Side-chain preferences of a minibinder against a GatB/YqeY domain

The surface that the binder covers on this bacterial GatB/YqeY domain-containing protein is almost entirely helical, with methionines and phenylalanines lying among charged side chains. The binder, a 72-residue miniprotein, lays two helices across it. All structures and binding outcomes described here are computed, not measured.

Target sequence: MPLKDQIQQDLKTAMFSKNTIALDAIRALKTVIMRYETSGPDRIATDDIIIDLAKKEVKQRKDSIEQFEKGNRPELAEKEEAEIKILEKYIPAQMGEDELKQIISQTLQEIGVKSLQELGKAMSAIMPKVKGKTDGALVNKIVKELLSNS

Starting binder: SALKRREVRLKARLARLQERQGELELAVMRAPTPAVRAGLQRILLQVYQGEGEVRKSQLAQVYEEARRRARQ

At the start, the binder's first helix places E25, L26 and M29 around target M15, while Q21 and E25 make polar contacts with target R27. Its second helix sets Y48 against target T31 and M34, R55 beside target E80 and E83, and L59 and V62 against target F68. This design is the initial running best, and each trial is built on the running best and compared with it.

Trial 1 introduces M29L/V62F, and the prediction suggests poorer binding. Leucine keeps the methionine's contacts with target K12 and M15 and adds F16, while phenylalanine reaches beyond target F68 to Q67 and R73. Binder E7, however, loses its salt bridge to R73, which may outweigh the added packing. Neither replacement is kept.

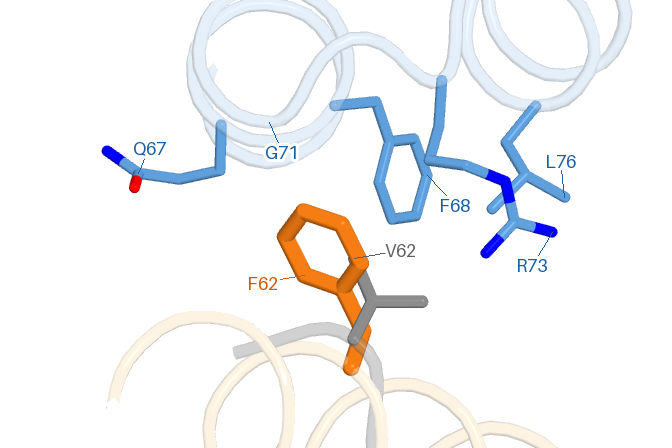
V62F is shown near target Q67, F68 and R73, with the old side chain gray, the new one orange and target residues blue. The close-ups each come from a single predicted structure, whose polar contacts are dashed; a bond that most other predictions lack is treated as absent in the text.

In trial 2, the verdict on Q49E is improved predicted binding. The glutamine, in the second helix, only rests against target R35, whereas glutamate forms a salt bridge with it. The two side chains are nearly the same size, so the complementary charge probably explains the gain. This variant becomes the running best.

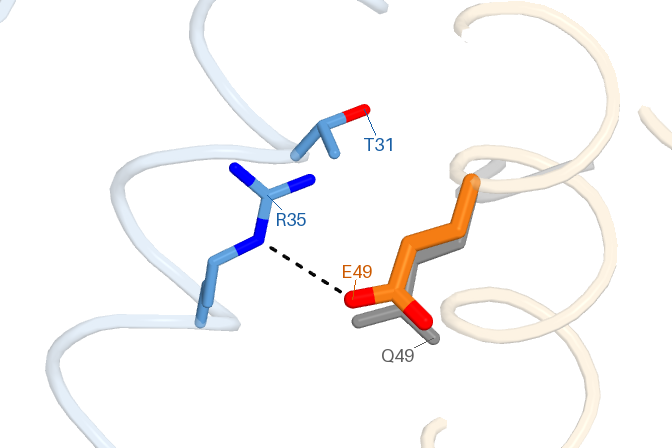
Q49E is shown beside target T31 and R35.

With E49N/V62Q/R69W introduced in trial 3, the modelled affinity falls sharply. Asparagine offers target R35 a hydrogen bond in place of the salt bridge, Q62 keeps target F68 but trades R73 for L76, and W69 settles against target G71. Although binder Y63 gains contacts, the bridges from E7 to target R73 and from R55 to target E83 disappear. Lost charge pairing is a plausible cause, but no single replacement can be blamed.

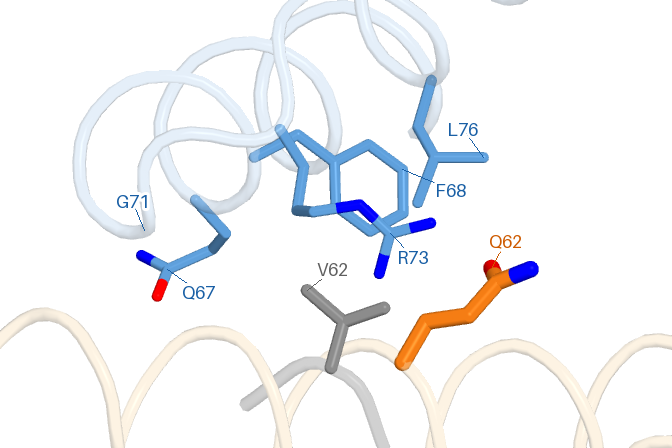
V62Q is shown among target F68, R73 and L76.

Carrying L26M/Q41R, the binder of trial 4 is expected to fall far short of the running best. Methionine touches target M15 as leucine does, and position 41, where glutamine only grazes target M34, acquires a salt bridge to target E37. These contacts do not explain the loss.

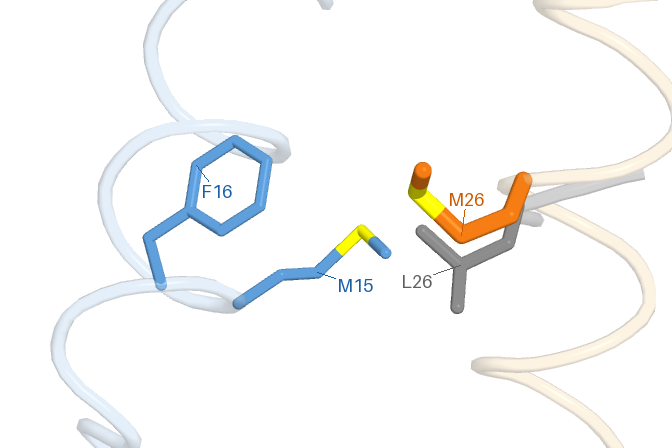
L26M is shown next to target M15 and F16.

In trial 5, Q18H/R55Y/V62I appears to leave the modelled binder much worse at binding. The variant cannot be placed reliably on the target, so its contacts are unknown. The replacements remove the glutamine that hydrogen-bonds to target D24 and the arginine that pairs with target E83, and enlarge the side chain beside target F68 and R73. Any of these could contribute.

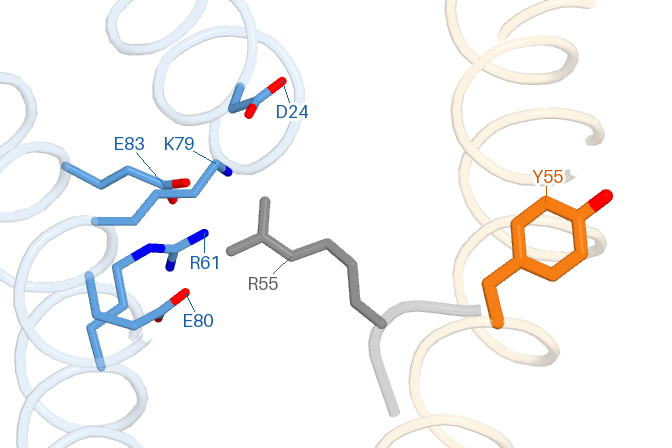
R55Y, laid onto the earlier design's pose, is shown with target R61, E80 and E83.

In the E51L/R55K variant of trial 6, predicted recognition of the target is far poorer than in the running best. Leucine removes a negative charge from beside target D24 but finds no stable contact of its own. Lysine pairs with target E80 instead of E83 and remains near the positive R61. Farther away, binder E25 loses its packing against target L11 and M15. Relieving an apparent repulsion thus need not improve a design, at least when a neighbour changes too.

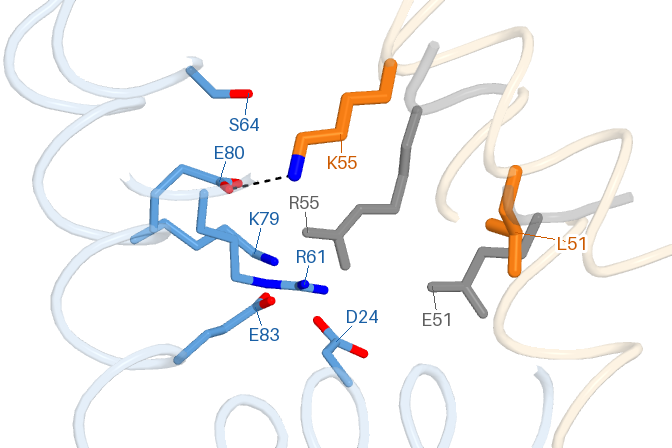
E51L and R55K are shown with target D24, R61, E80 and E83.

Trial 7 tests E49R, for which the calculation suggests much poorer binding. The salt bridge to target R35 gives way to two positive charges close together. The predicted order at position 49, with glutamate above glutamine and far above arginine, supports the inference that this site prefers a negative charge. E49 stays.

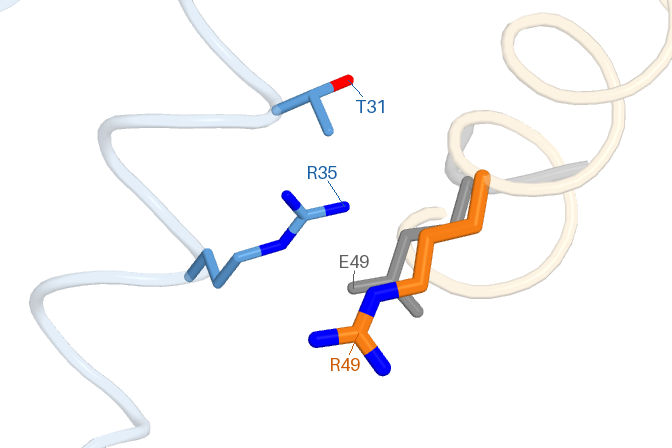
E49R is shown beside target T31 and R35.

The computed verdict on L26D, in trial 8, is greatly reduced binding. Leucine in the first helix lies against target M15, and with aspartate no dependable complex emerges. A short, charged side chain is probably a poor partner for methionine, since it would shed water without gaining a countercharge.

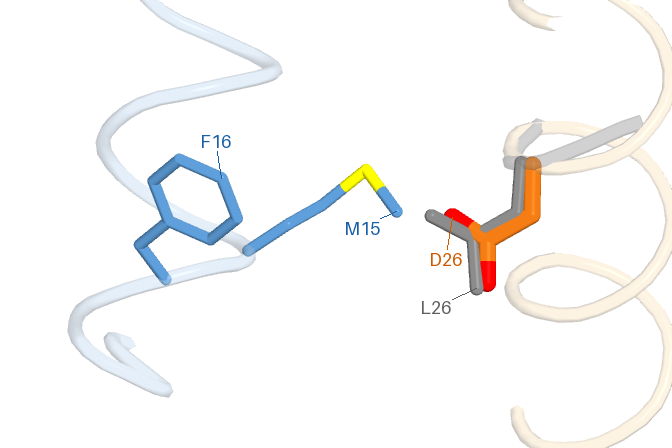
L26D is shown next to target M15 and F16.

With L26W/E49T/E51K in trial 9, predicted affinity drops steeply, and the binder's placement is again uncertain. The variant puts a bulky ring where leucine meets target M15 and gives up the glutamate that pairs with target R35. Lysine at 51 could in principle attract target D24, but any such benefit is hidden in this combination.

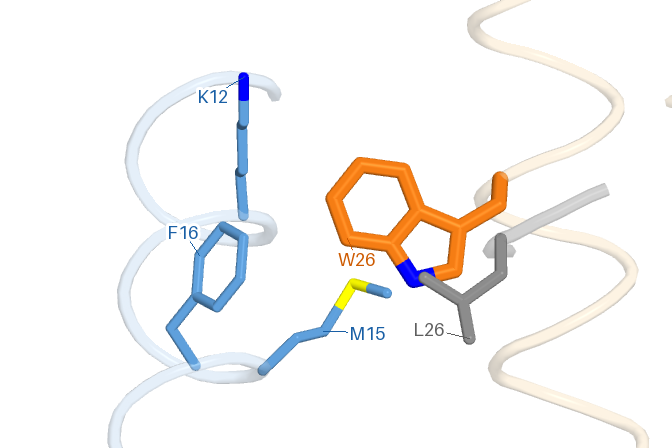
L26W is shown with target K12, M15 and F16.

When L26E/L45I/R55Y is included in trial 10, the binder is expected to underperform the running best by a wide margin. No trustworthy arrangement is found, leaving only the old contacts as a guide. L26 lies against target M15, L45 covers target T31 and M34, and R55 pairs with target E83. Adding charge at the first site and removing it at the last may both be costly.

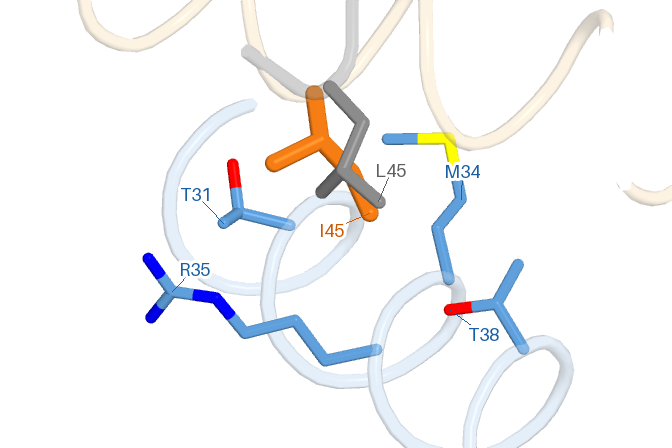
L45I is shown among target T31, M34 and R35.

In the model for trial 11, G22F/Q41R appears to make the binder better at binding. Glycine scarcely reaches target M15 and R27, whereas phenylalanine rests on M15, and nearby binder L26 gains contact with target F16. R41 lies along target M34, despite the like charge of target K30 nearby. Added nonpolar contact may help, as may removing a flexible glycine from a helix. Both replacements are carried forward.

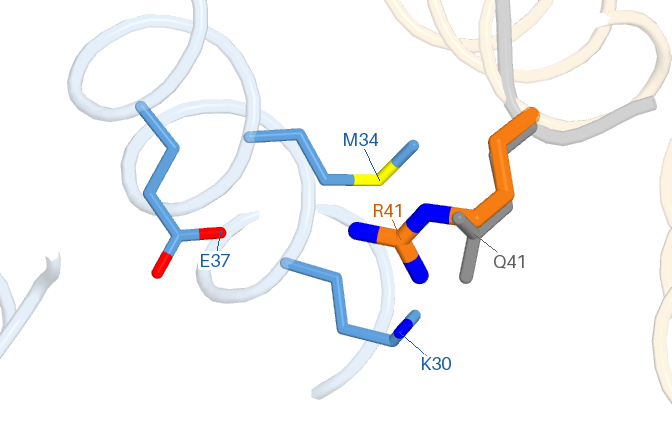
Q41R is shown with target K30, M34 and E37.

In the Q18D/Q21K variant of trial 12, computed recognition is much poorer than in the running best. Position 18 exchanges a hydrogen bond to target D24 for a salt bridge to target R27. Lysine at 21 still touches R27 but substitutes a like charge for the glutamine's hydrogen bond. The lost hydrogen bonds and new repulsion seem to cost more than the bridge returns.

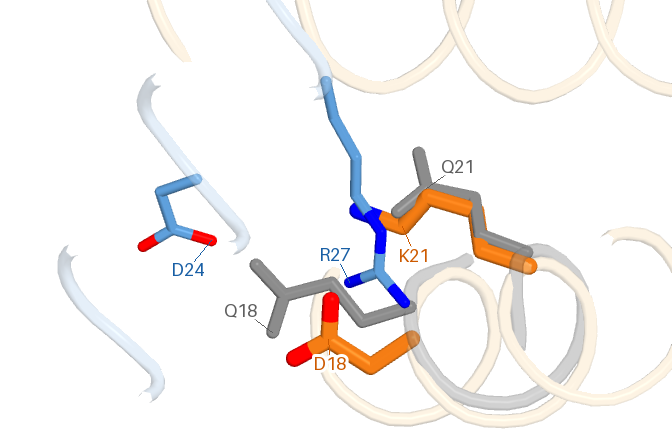
Q18D and Q21K are shown beside target D24 and R27.

Evaluating F22G in trial 13 suggests poorer predicted binding. Restoring glycine all but removes this position's contact with target M15, and binder L26 loses target F16. Because R41 remains, the comparison isolates an advantage of phenylalanine over glycine, and F22 is retained.

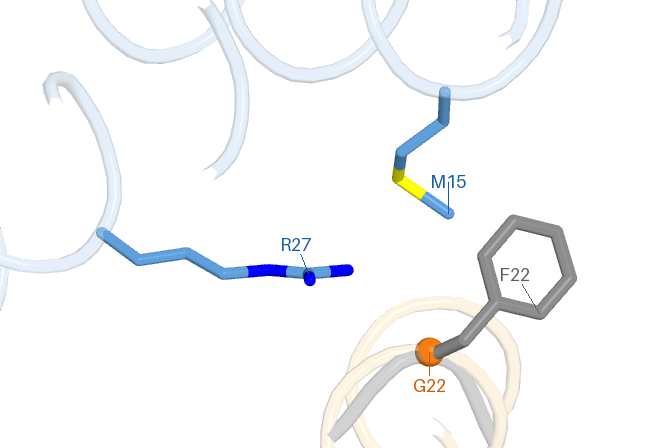
F22G is shown with target M15 and R27.

For trial 14, the verdict on E25M/L45I/R55V is a large reduction in predicted binding. The complex is too uncertain to show new contacts. The variant gives up two charged anchors, E25 paired with target R27 and R55 paired with target E80 and E83. It also puts two beta-branched residues, which generally favor helices less, into the second helix. These possible causes cannot be separated.

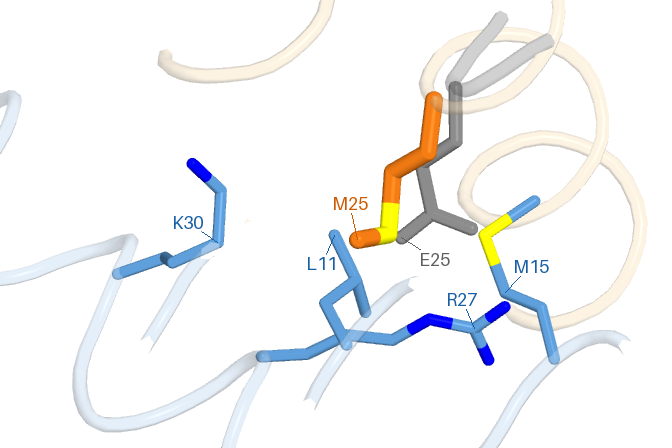
E25M, laid onto the earlier design's pose, is shown with target L11, M15 and R27.

With R20I/L44D/Y63R introduced in trial 15, the modelled affinity rises greatly. Leucine at 44 has no stable target contact, but aspartate forms a salt bridge with target K30 and touches T31. Position 20 has no lasting contact before or after, and R63 loses the tyrosine's faint contact with target Q67. The binder also shifts: M29 reaches target F16 as L26 leaves it, Y48 moves from target R27 to A28 and V32, and E7 parts from target R73. The new bridge is an appealing explanation, although no variant isolates it. All three replacements enter the running best.

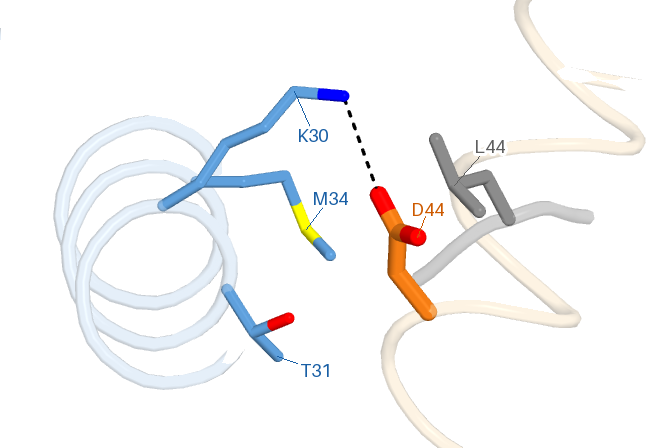
L44D is shown among target K30, T31 and M34.

With F22A, the binder of trial 16 is expected to track the running best closely. Alanine loses the ring's contact with target M15 and only brushes R27, so that contact seems dispensable here. The earlier advantage over glycine may therefore reflect a steadier helix, though the intervening shift of the binder complicates the comparison. The running best keeps F22.

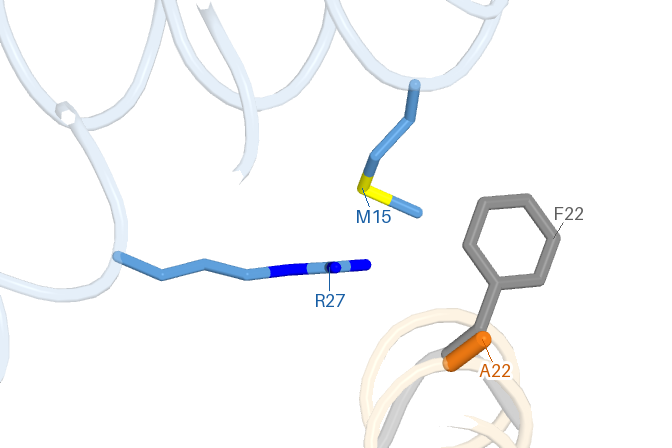
F22A is shown with target M15 and R27.

In the L26P variant of trial 17, predicted recognition is poorer than in the running best. Proline makes no lasting target contact, binder F22 and E25 both lose target M15, and Q21 loses its hydrogen bond to target R27. Proline lacks the backbone amide hydrogen that a helix uses, so local distortion could explain why its neighbours suffer too. L26 stays.

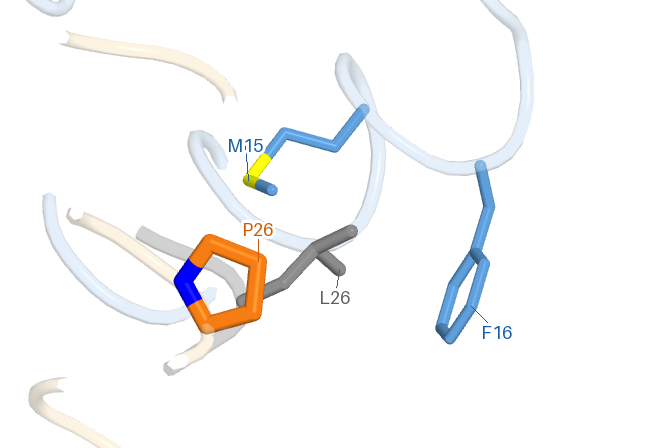
L26P is shown next to target M15 and F16.

The best design overall is that of trial 15, which carries R20I/G22F/Q41R/L44D/Q49E/Y63R. It is predicted to bind far better than the starting design, and its interface is modelled with confidence.

Final binder: SALKRREVRLKARLARLQEIQFELELAVMRAPTPAVRAGLRRIDLQVYEGEGEVRKSQLAQVREEARRRARQ

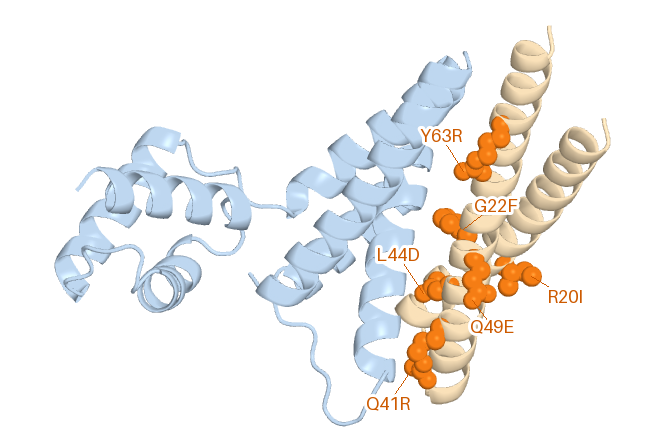
The whole final complex is shown with the target pale blue, the binder pale orange and side chains that differ from the start as orange spheres.

On the binder's first helix, the predictions favor nonpolar cover for target M15 and polar partners for target R27. Leucine is preferred at 26, where aspartate and proline each do worse alone and other replacements appear only in losing combinations. M29 extends the nonpolar patch, Q21 and E25 engage R27, and position 22 accepts phenylalanine or alanine, with glycine best avoided.

On the second helix, the predictions favor acidic residues near target K30 and R35: aspartate at 44, supported only as part of a group, and glutamate at 49, supported by single replacements although its bridge is not among the final contacts. Y48 sits against target A28, T31 and V32 and hydrogen-bonds to E57, R41 covers target M34, and Q58 and L59 meet target F68. Arginine at 55, paired with target E80, seems worth keeping, since every variant without it fares far worse, always alongside other changes. The predictions argue most directly against arginine facing target R35, aspartate in place of the leucine on target M15, and helix-breaking residues along the contact face.